# Mutating a minibinder against a PH domain-containing protein

The target is a Pleckstrin Homology (PH) domain-containing protein from Jatrophihabitans sp. GAS493.

Target sequence: MVCALTLFISISISKRRWSRIPTFVPAGGWGAVCVDARSRYAWRGMLLESSGLRLVTAKGMTVGTLSWRDIAETDVGAVTVANTVVSHVGLILTLKTGRTLQFLFPSPTTMMTYPSGLALRAASEIDRRRGAAIPSDFVWPQE

Starting binder: MSRPEEILDAKSDEERLRLLIEFADEDPDFVSRNMEFSQKLYKVLRDGQATPAAFEELKKLANQ

This is the structural model for those sequences.
């Protein structure tokens, strides 16, 4: 049974569950909630650290890591969740093994939309830490 | 002037990246119309290859 109230409650629960991700970000780091595109249920916190990226649960437990050396290429493009036909702008990581990992970044406000700018922000934060020539004076809009 | 052209005409590469990210959030047709432009501009900025020739190619993409 789905109605406007049930949807509102579900969004509020998700926002609270994932609200702790910023508290796990180390000094000088960056983080966001993401979804592994292989499953719409594979929600993670993505934490960018000096040595690499770390994927965590909503409670901050590590479920995976990549060092910056493991990443061959960072791209932003169309990402489709497994077994769906709707594409969103997401992050595409090509590993040095040739495997790809794909992520979507839910809006922290709705938890149901995937703003394209957040995917671009994630790509820029990853590439900056991998040593790309990303402009050093970039200042994110404060909200 | 179109939004992509405004982005290319920005005063610095830092401003271009900021405006590109805003554009990606604001544009309801981003996936269907502006993804190639945005992917190429991002890569140009990431790789430090913001040349006049690269910007001319990007203007052509934006005007398709």

All structures and binding outcomes here are computational predictions, and none has been measured.

## Mutant 1

What do E14N and Y42F do to the starting binder?

Prediction: The mutant is far inferior by the score and has no reliable pose. Binder Y42, on helix 4, hydrogen-bonds to the target's D127 and the backbone of A123 and S124. Phenylalanine lacks the hydroxyl for such bonds, a plausible cause, though binder E14 changes too.

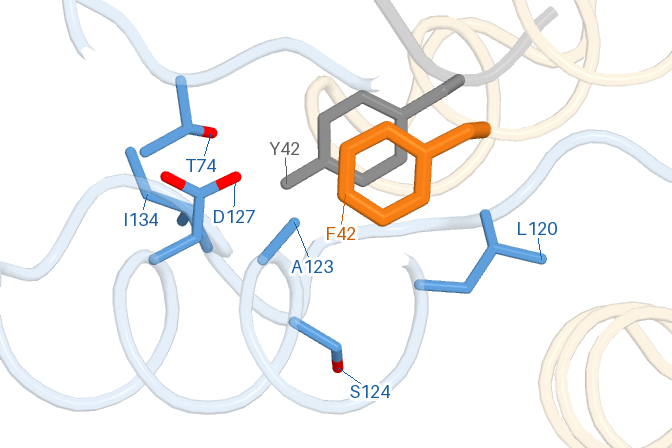
Y42F near target A123, S124 and D127, with the old side chain gray, the new one orange and target residues blue. In every panel, a dashed line is a polar contact in that particular model; some don't hold up in repeat predictions, and the text doesn't count them.

## Mutant 2

How does Y42F fare alongside K43N?

Prediction: Again the result is far inferior, with no dependable placement. Neutral asparagine cannot reproduce binder K43's salt bridge to target D75. Two setbacks sharing Y42F suggest that the hydroxyl matters, although neither isolates it.

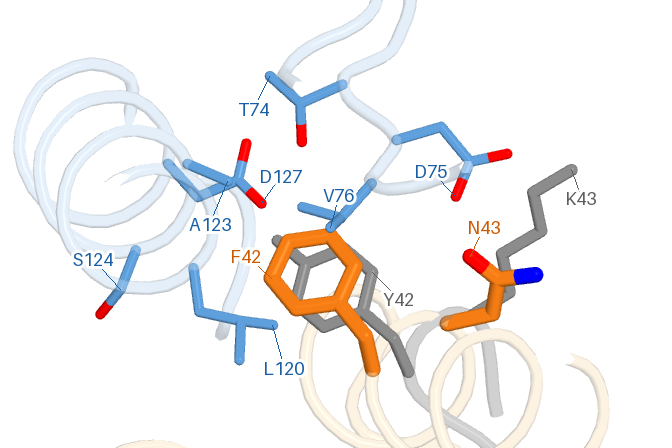
Y42F and K43N near target D75, A123, S124 and D127.

## Mutant 3

What follows from E14D and D25E, both on binder helix 2?

Prediction: By the score, this pair is inferior. The longer E25 forms a salt bridge with target R121 but gives up D25's hydrogen bond to the G117 backbone, while the shorter D14 leaves target P135. The binder shifts, and its F30 and M35 lose contacts, perhaps outweighing the new bridge.

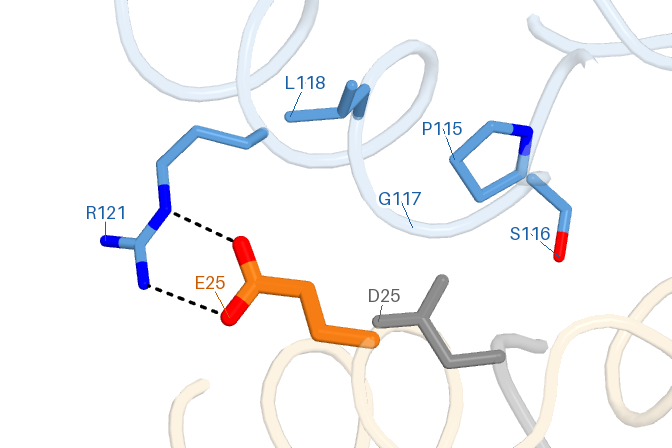
D25E near target G117 and R121.

## Mutant 4

What happens with E14A and S38A?

Prediction: The mutant is superior by the score and becomes the parent sequence. Binder E14 lies near the like charge of target D137, whereas A14 rests against D137 and F138, probably relieving repulsion. Binder position 38 makes no lasting contact either way, but its contribution cannot be separated. Elsewhere, binder V31 gains contact with target V89 and S116.

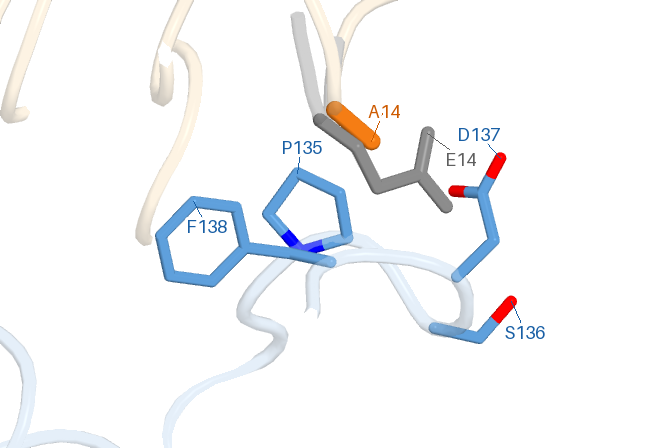
E14A near target P135, D137 and F138.

## Mutant 5

How does the parent sequence respond to A14I and L17V?

Prediction: It becomes far inferior by the score, and no convincing pose emerges. Binder A14 and L17 both touch target F138. Their replacements branch close to the backbone, which may disturb helix 2 or its fit against the target's loop.

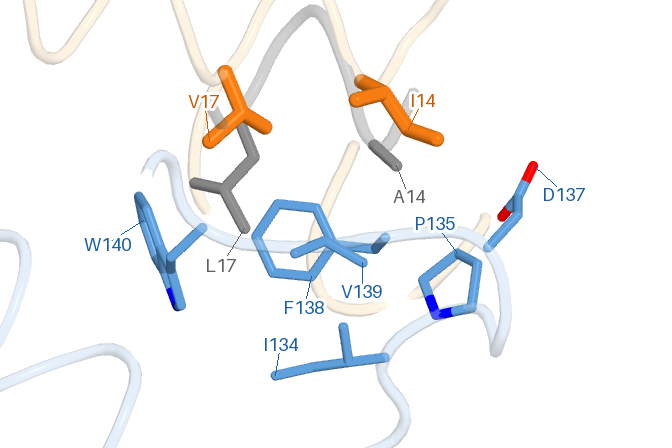
A14I and L17V near target P135, D137 and F138.

## Mutant 6

What is the effect of R18F with L20A?

Prediction: The score rates this mutant far inferior, and its placement is uncertain. Binder R18 lies against target F138, and binder L20 against target L120. Alanine would remove much of the latter hydrophobic contact, but either mutation could be responsible.

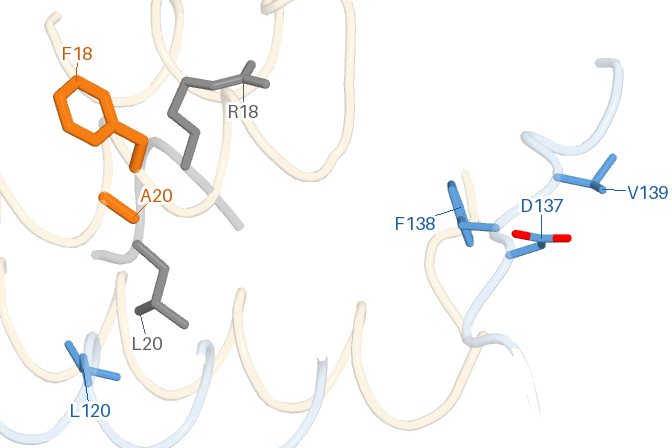
R18F and L20A near target L120 and F138.

## Mutant 7

Where do L17I and A24Y leave the design?

Prediction: They leave it far inferior to the parent sequence. Binder I17 keeps target F138 and adds W140, while Y24 still touches target S116 but loses A24's backbone hydrogen bond there. The bulky ring may be what shifts the pose, and binder R46 loses its backbone bond to target A133.

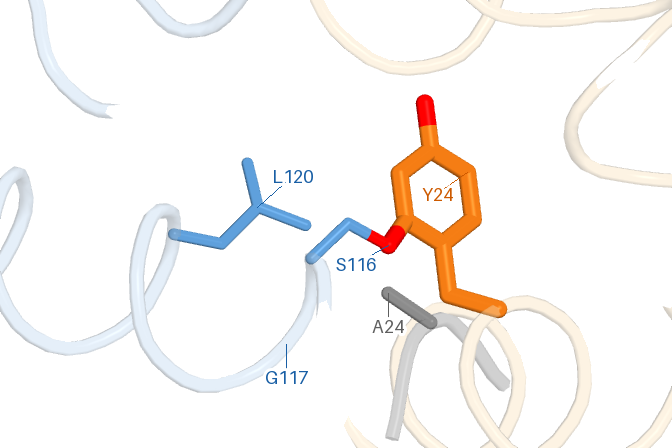
A24Y near target S116, G117 and L120.

## Mutant 8

What comes of K43W and R46Y on binder helix 4?

Prediction: The outcome is far inferior by the score, without a trustworthy pose. Binder K43 pairs with target D75, and R46 with target E73 and D127. Neutral aromatic rings cannot form these salt bridges, so this acidic patch probably prefers positive charge.

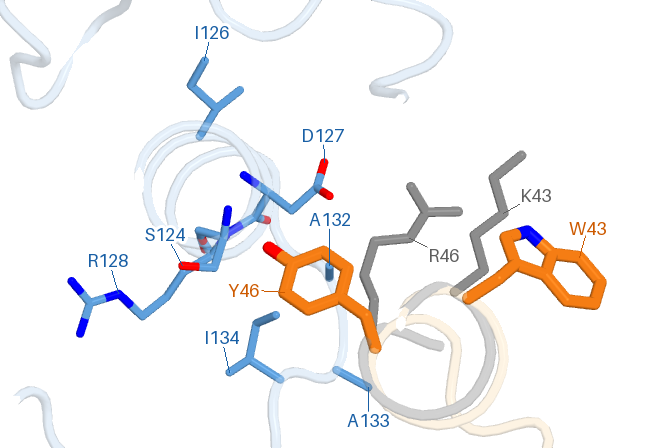
K43W and R46Y overlaid on the parent sequence's pose, near target D127, A132, A133 and I134.

## Mutant 9

How do Q39A and R46P compare with the parent sequence?

Prediction: They are far inferior and yield no credible complex. Alanine cannot make binder Q39's side-chain hydrogen bond to the backbone of target V76. Proline removes R46's charge and may also distort helix 4, leaving several possible causes.

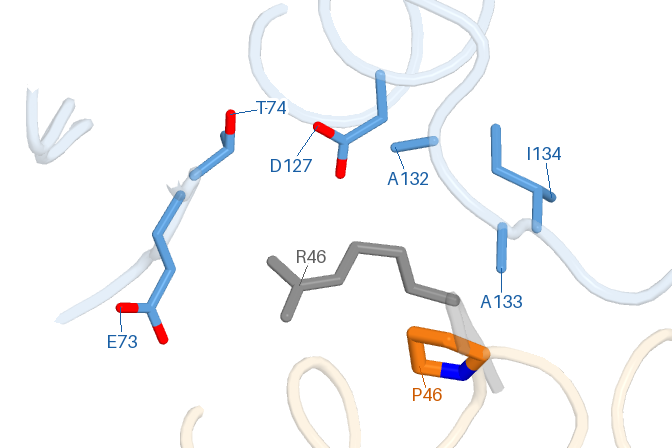
R46P near target E73, T74, D127 and A133.

## Mutant 10

What do V31S and L45W produce?

Prediction: This mutant proves far inferior by the score, with its pose unresolved. Binder V31, on helix 3, sits against target V89 and S116, and serine offers less nonpolar surface. Binder L45 only grazes target A133 to P135, yet tryptophan might crowd that loop or the binder itself.

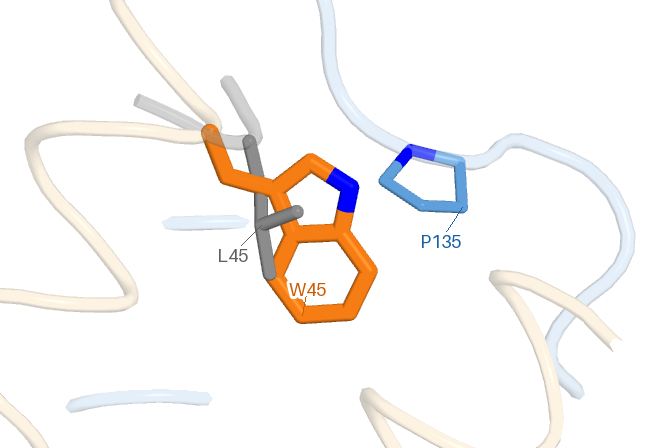
L45W near target P135.

## Mutant 11

What results from L17Y together with L20M?

Prediction: The pair scores as far inferior. Binder Y17 keeps target F138 and adds a hydrogen bond to S124, and M20 retains target L120. Binder A24 loses target S116, but that hardly explains so large a decline.

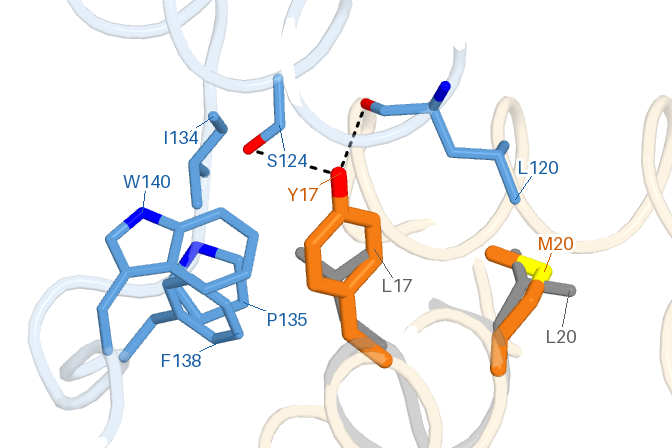
L17Y and L20M near target L120, S124 and F138.

## Mutant 12

What does R18Y do by itself?

Prediction: It is superior by the score and joins the parent sequence. Like arginine, binder Y18 lies against target F138, where an aromatic ring plausibly fits better. Binder A14, E15 and I21 also gain contacts with target P135, F138 and R121, respectively. This hints that mutant 6 suffers from L20A rather than from its ring, though phenylalanine is never tested alone.

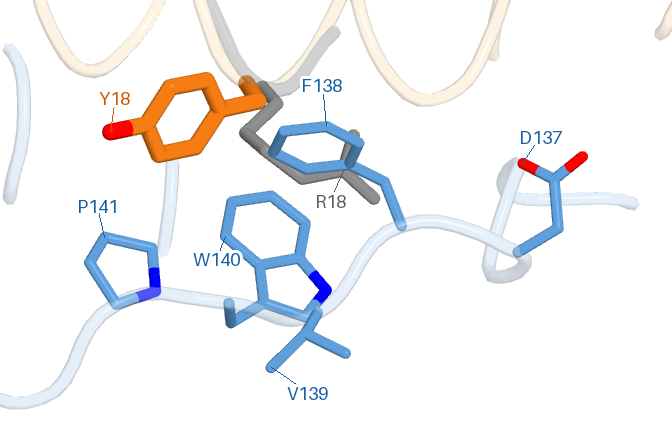
R18Y near target F138 and W140.

## Mutant 13

How does L17Y perform without L20M?

Prediction: By the score it is far inferior. Binder L17 now only brushes target I134 and P135, while Y17 touches P135 and F138 and hydrogen-bonds to S124. However, binder D13, A14 and E15 lose contacts with the target's loop, suggesting that the ring displaces its neighbors.

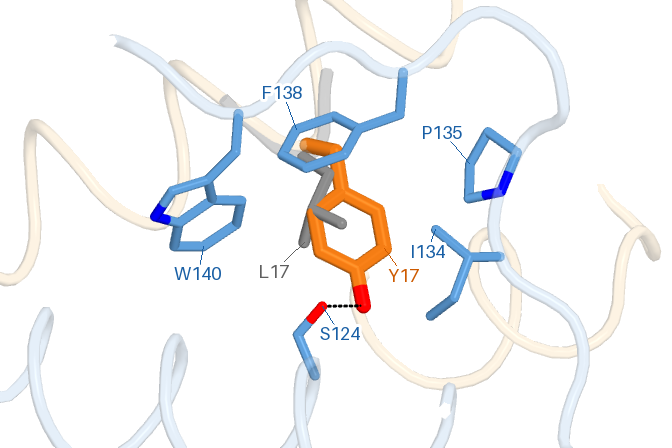
L17Y near target S124, P135 and F138.

## Mutant 14

What changes with Y18E?

Prediction: The design turns far inferior to the parent sequence. Binder E18 trades contact with target F138 for a salt bridge to R121. The pose moves, and binder A14 and E15 lose their loop contacts. As in mutant 3, a new bridge to R121 apparently cannot repay lost packing.

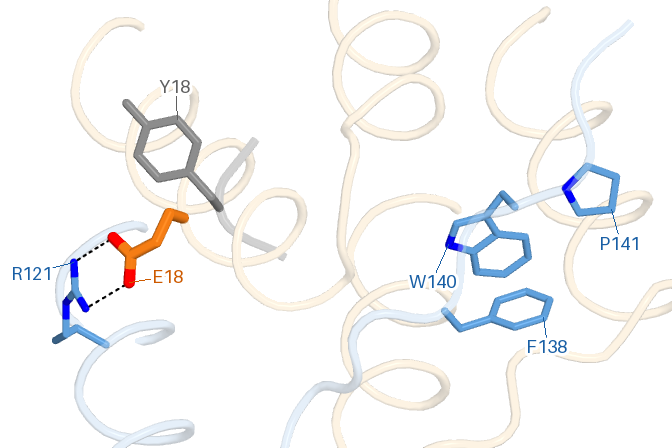
Y18E near target R121, F138 and W140.

## Mutant 15

What if A14E restores the original glutamate?

Prediction: The reversal is inferior by the score. Binder E14 keeps target F138 but loses the contact A14 makes with P135, and binder D13 and E15 also lose loop contacts. This isolates an advantage for alanine, probably its small size or lack of charge.

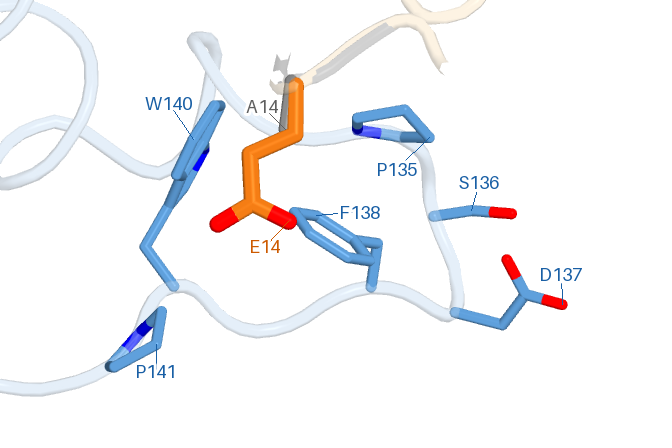
A14E near target P135, D137 and F138.

## Mutant 16

How do L17Q and L20A turn out?

Prediction: Together they are far inferior, and the binder finds no reliable position. Glutamine puts a polar group where binder L17 skirts target I134 and P135, and alanine shortens binder L20's reach toward target L120. Lost hydrophobic packing is a likely cause, at either site or both.

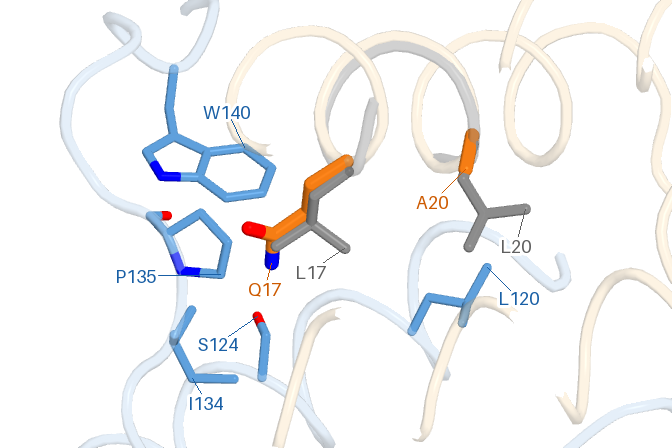
L17Q and L20A overlaid on the parent sequence's pose, near target L120, I134 and P135.

## Mutant 17

What is the result of K40A on binder helix 4 with A54T on helix 5?

Prediction: The mutant is superior by the score, and both mutations are kept. Neither position holds a steady target contact before or after, so the effect is presumably indirect. Binder R46 gains a salt bridge to target D75 and L17 settles against target I134, while binder Y42 loses target L120. These shifts do not clearly explain the gain.

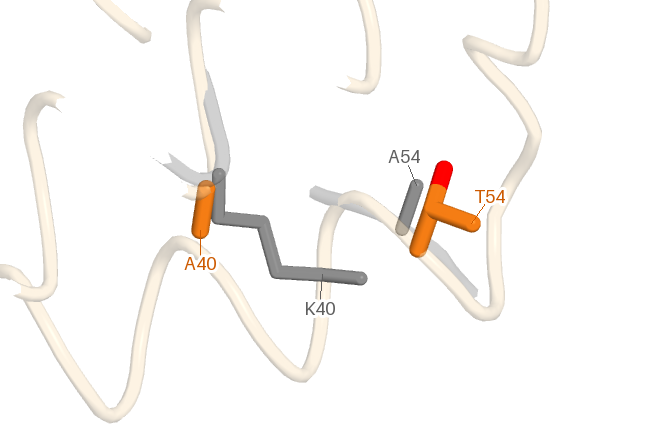
K40A and A54T, with no target residue close enough to draw.

## What the predictions favor

The best design carries E14A, R18Y, S38A, K40A and A54T. It is far superior to the start by the score, and its interface is predicted with confidence.

Final binder: MSRPEEILDAKSDAERLYLLIEFADEDPDFVSRNMEFAQALYKVLRDGQATPATFEELKKLANQ

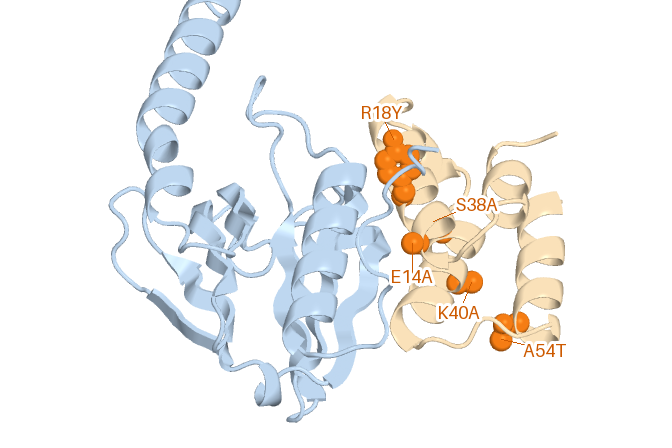
The final complex, with the target pale blue, the binder pale orange and side chains that differ from the start as orange spheres.

Along the target's loop from I134 to W140, the predictions favor a small alanine at binder position 14, leucine at 17 and tyrosine at 18, against target F138 and W140. Single mutations support these three choices. Binder L20 and I21 supply nonpolar contact with target L120, and binder V31 with target V89.

On helix 4, the predictions favor keeping polar groups, though the evidence comes from paired mutations. Binder Q39 hydrogen-bonds to the backbone of target V76, Y42 to target A123, S124 and D127, and the positively charged R46 pairs with target E73 and D75. Binder K43 is also worth keeping, although it ends without a steady contact.

The predictions disfavor glutamate at binder positions 14 and 18 and tyrosine at 17. More tentatively, they argue against shrinking L20, placing large rings at 24 or 45, or removing Y42's hydroxyl or R46's charge. Against this target, a new hydrogen bond or salt bridge is not expected to help if it displaces the surrounding packing.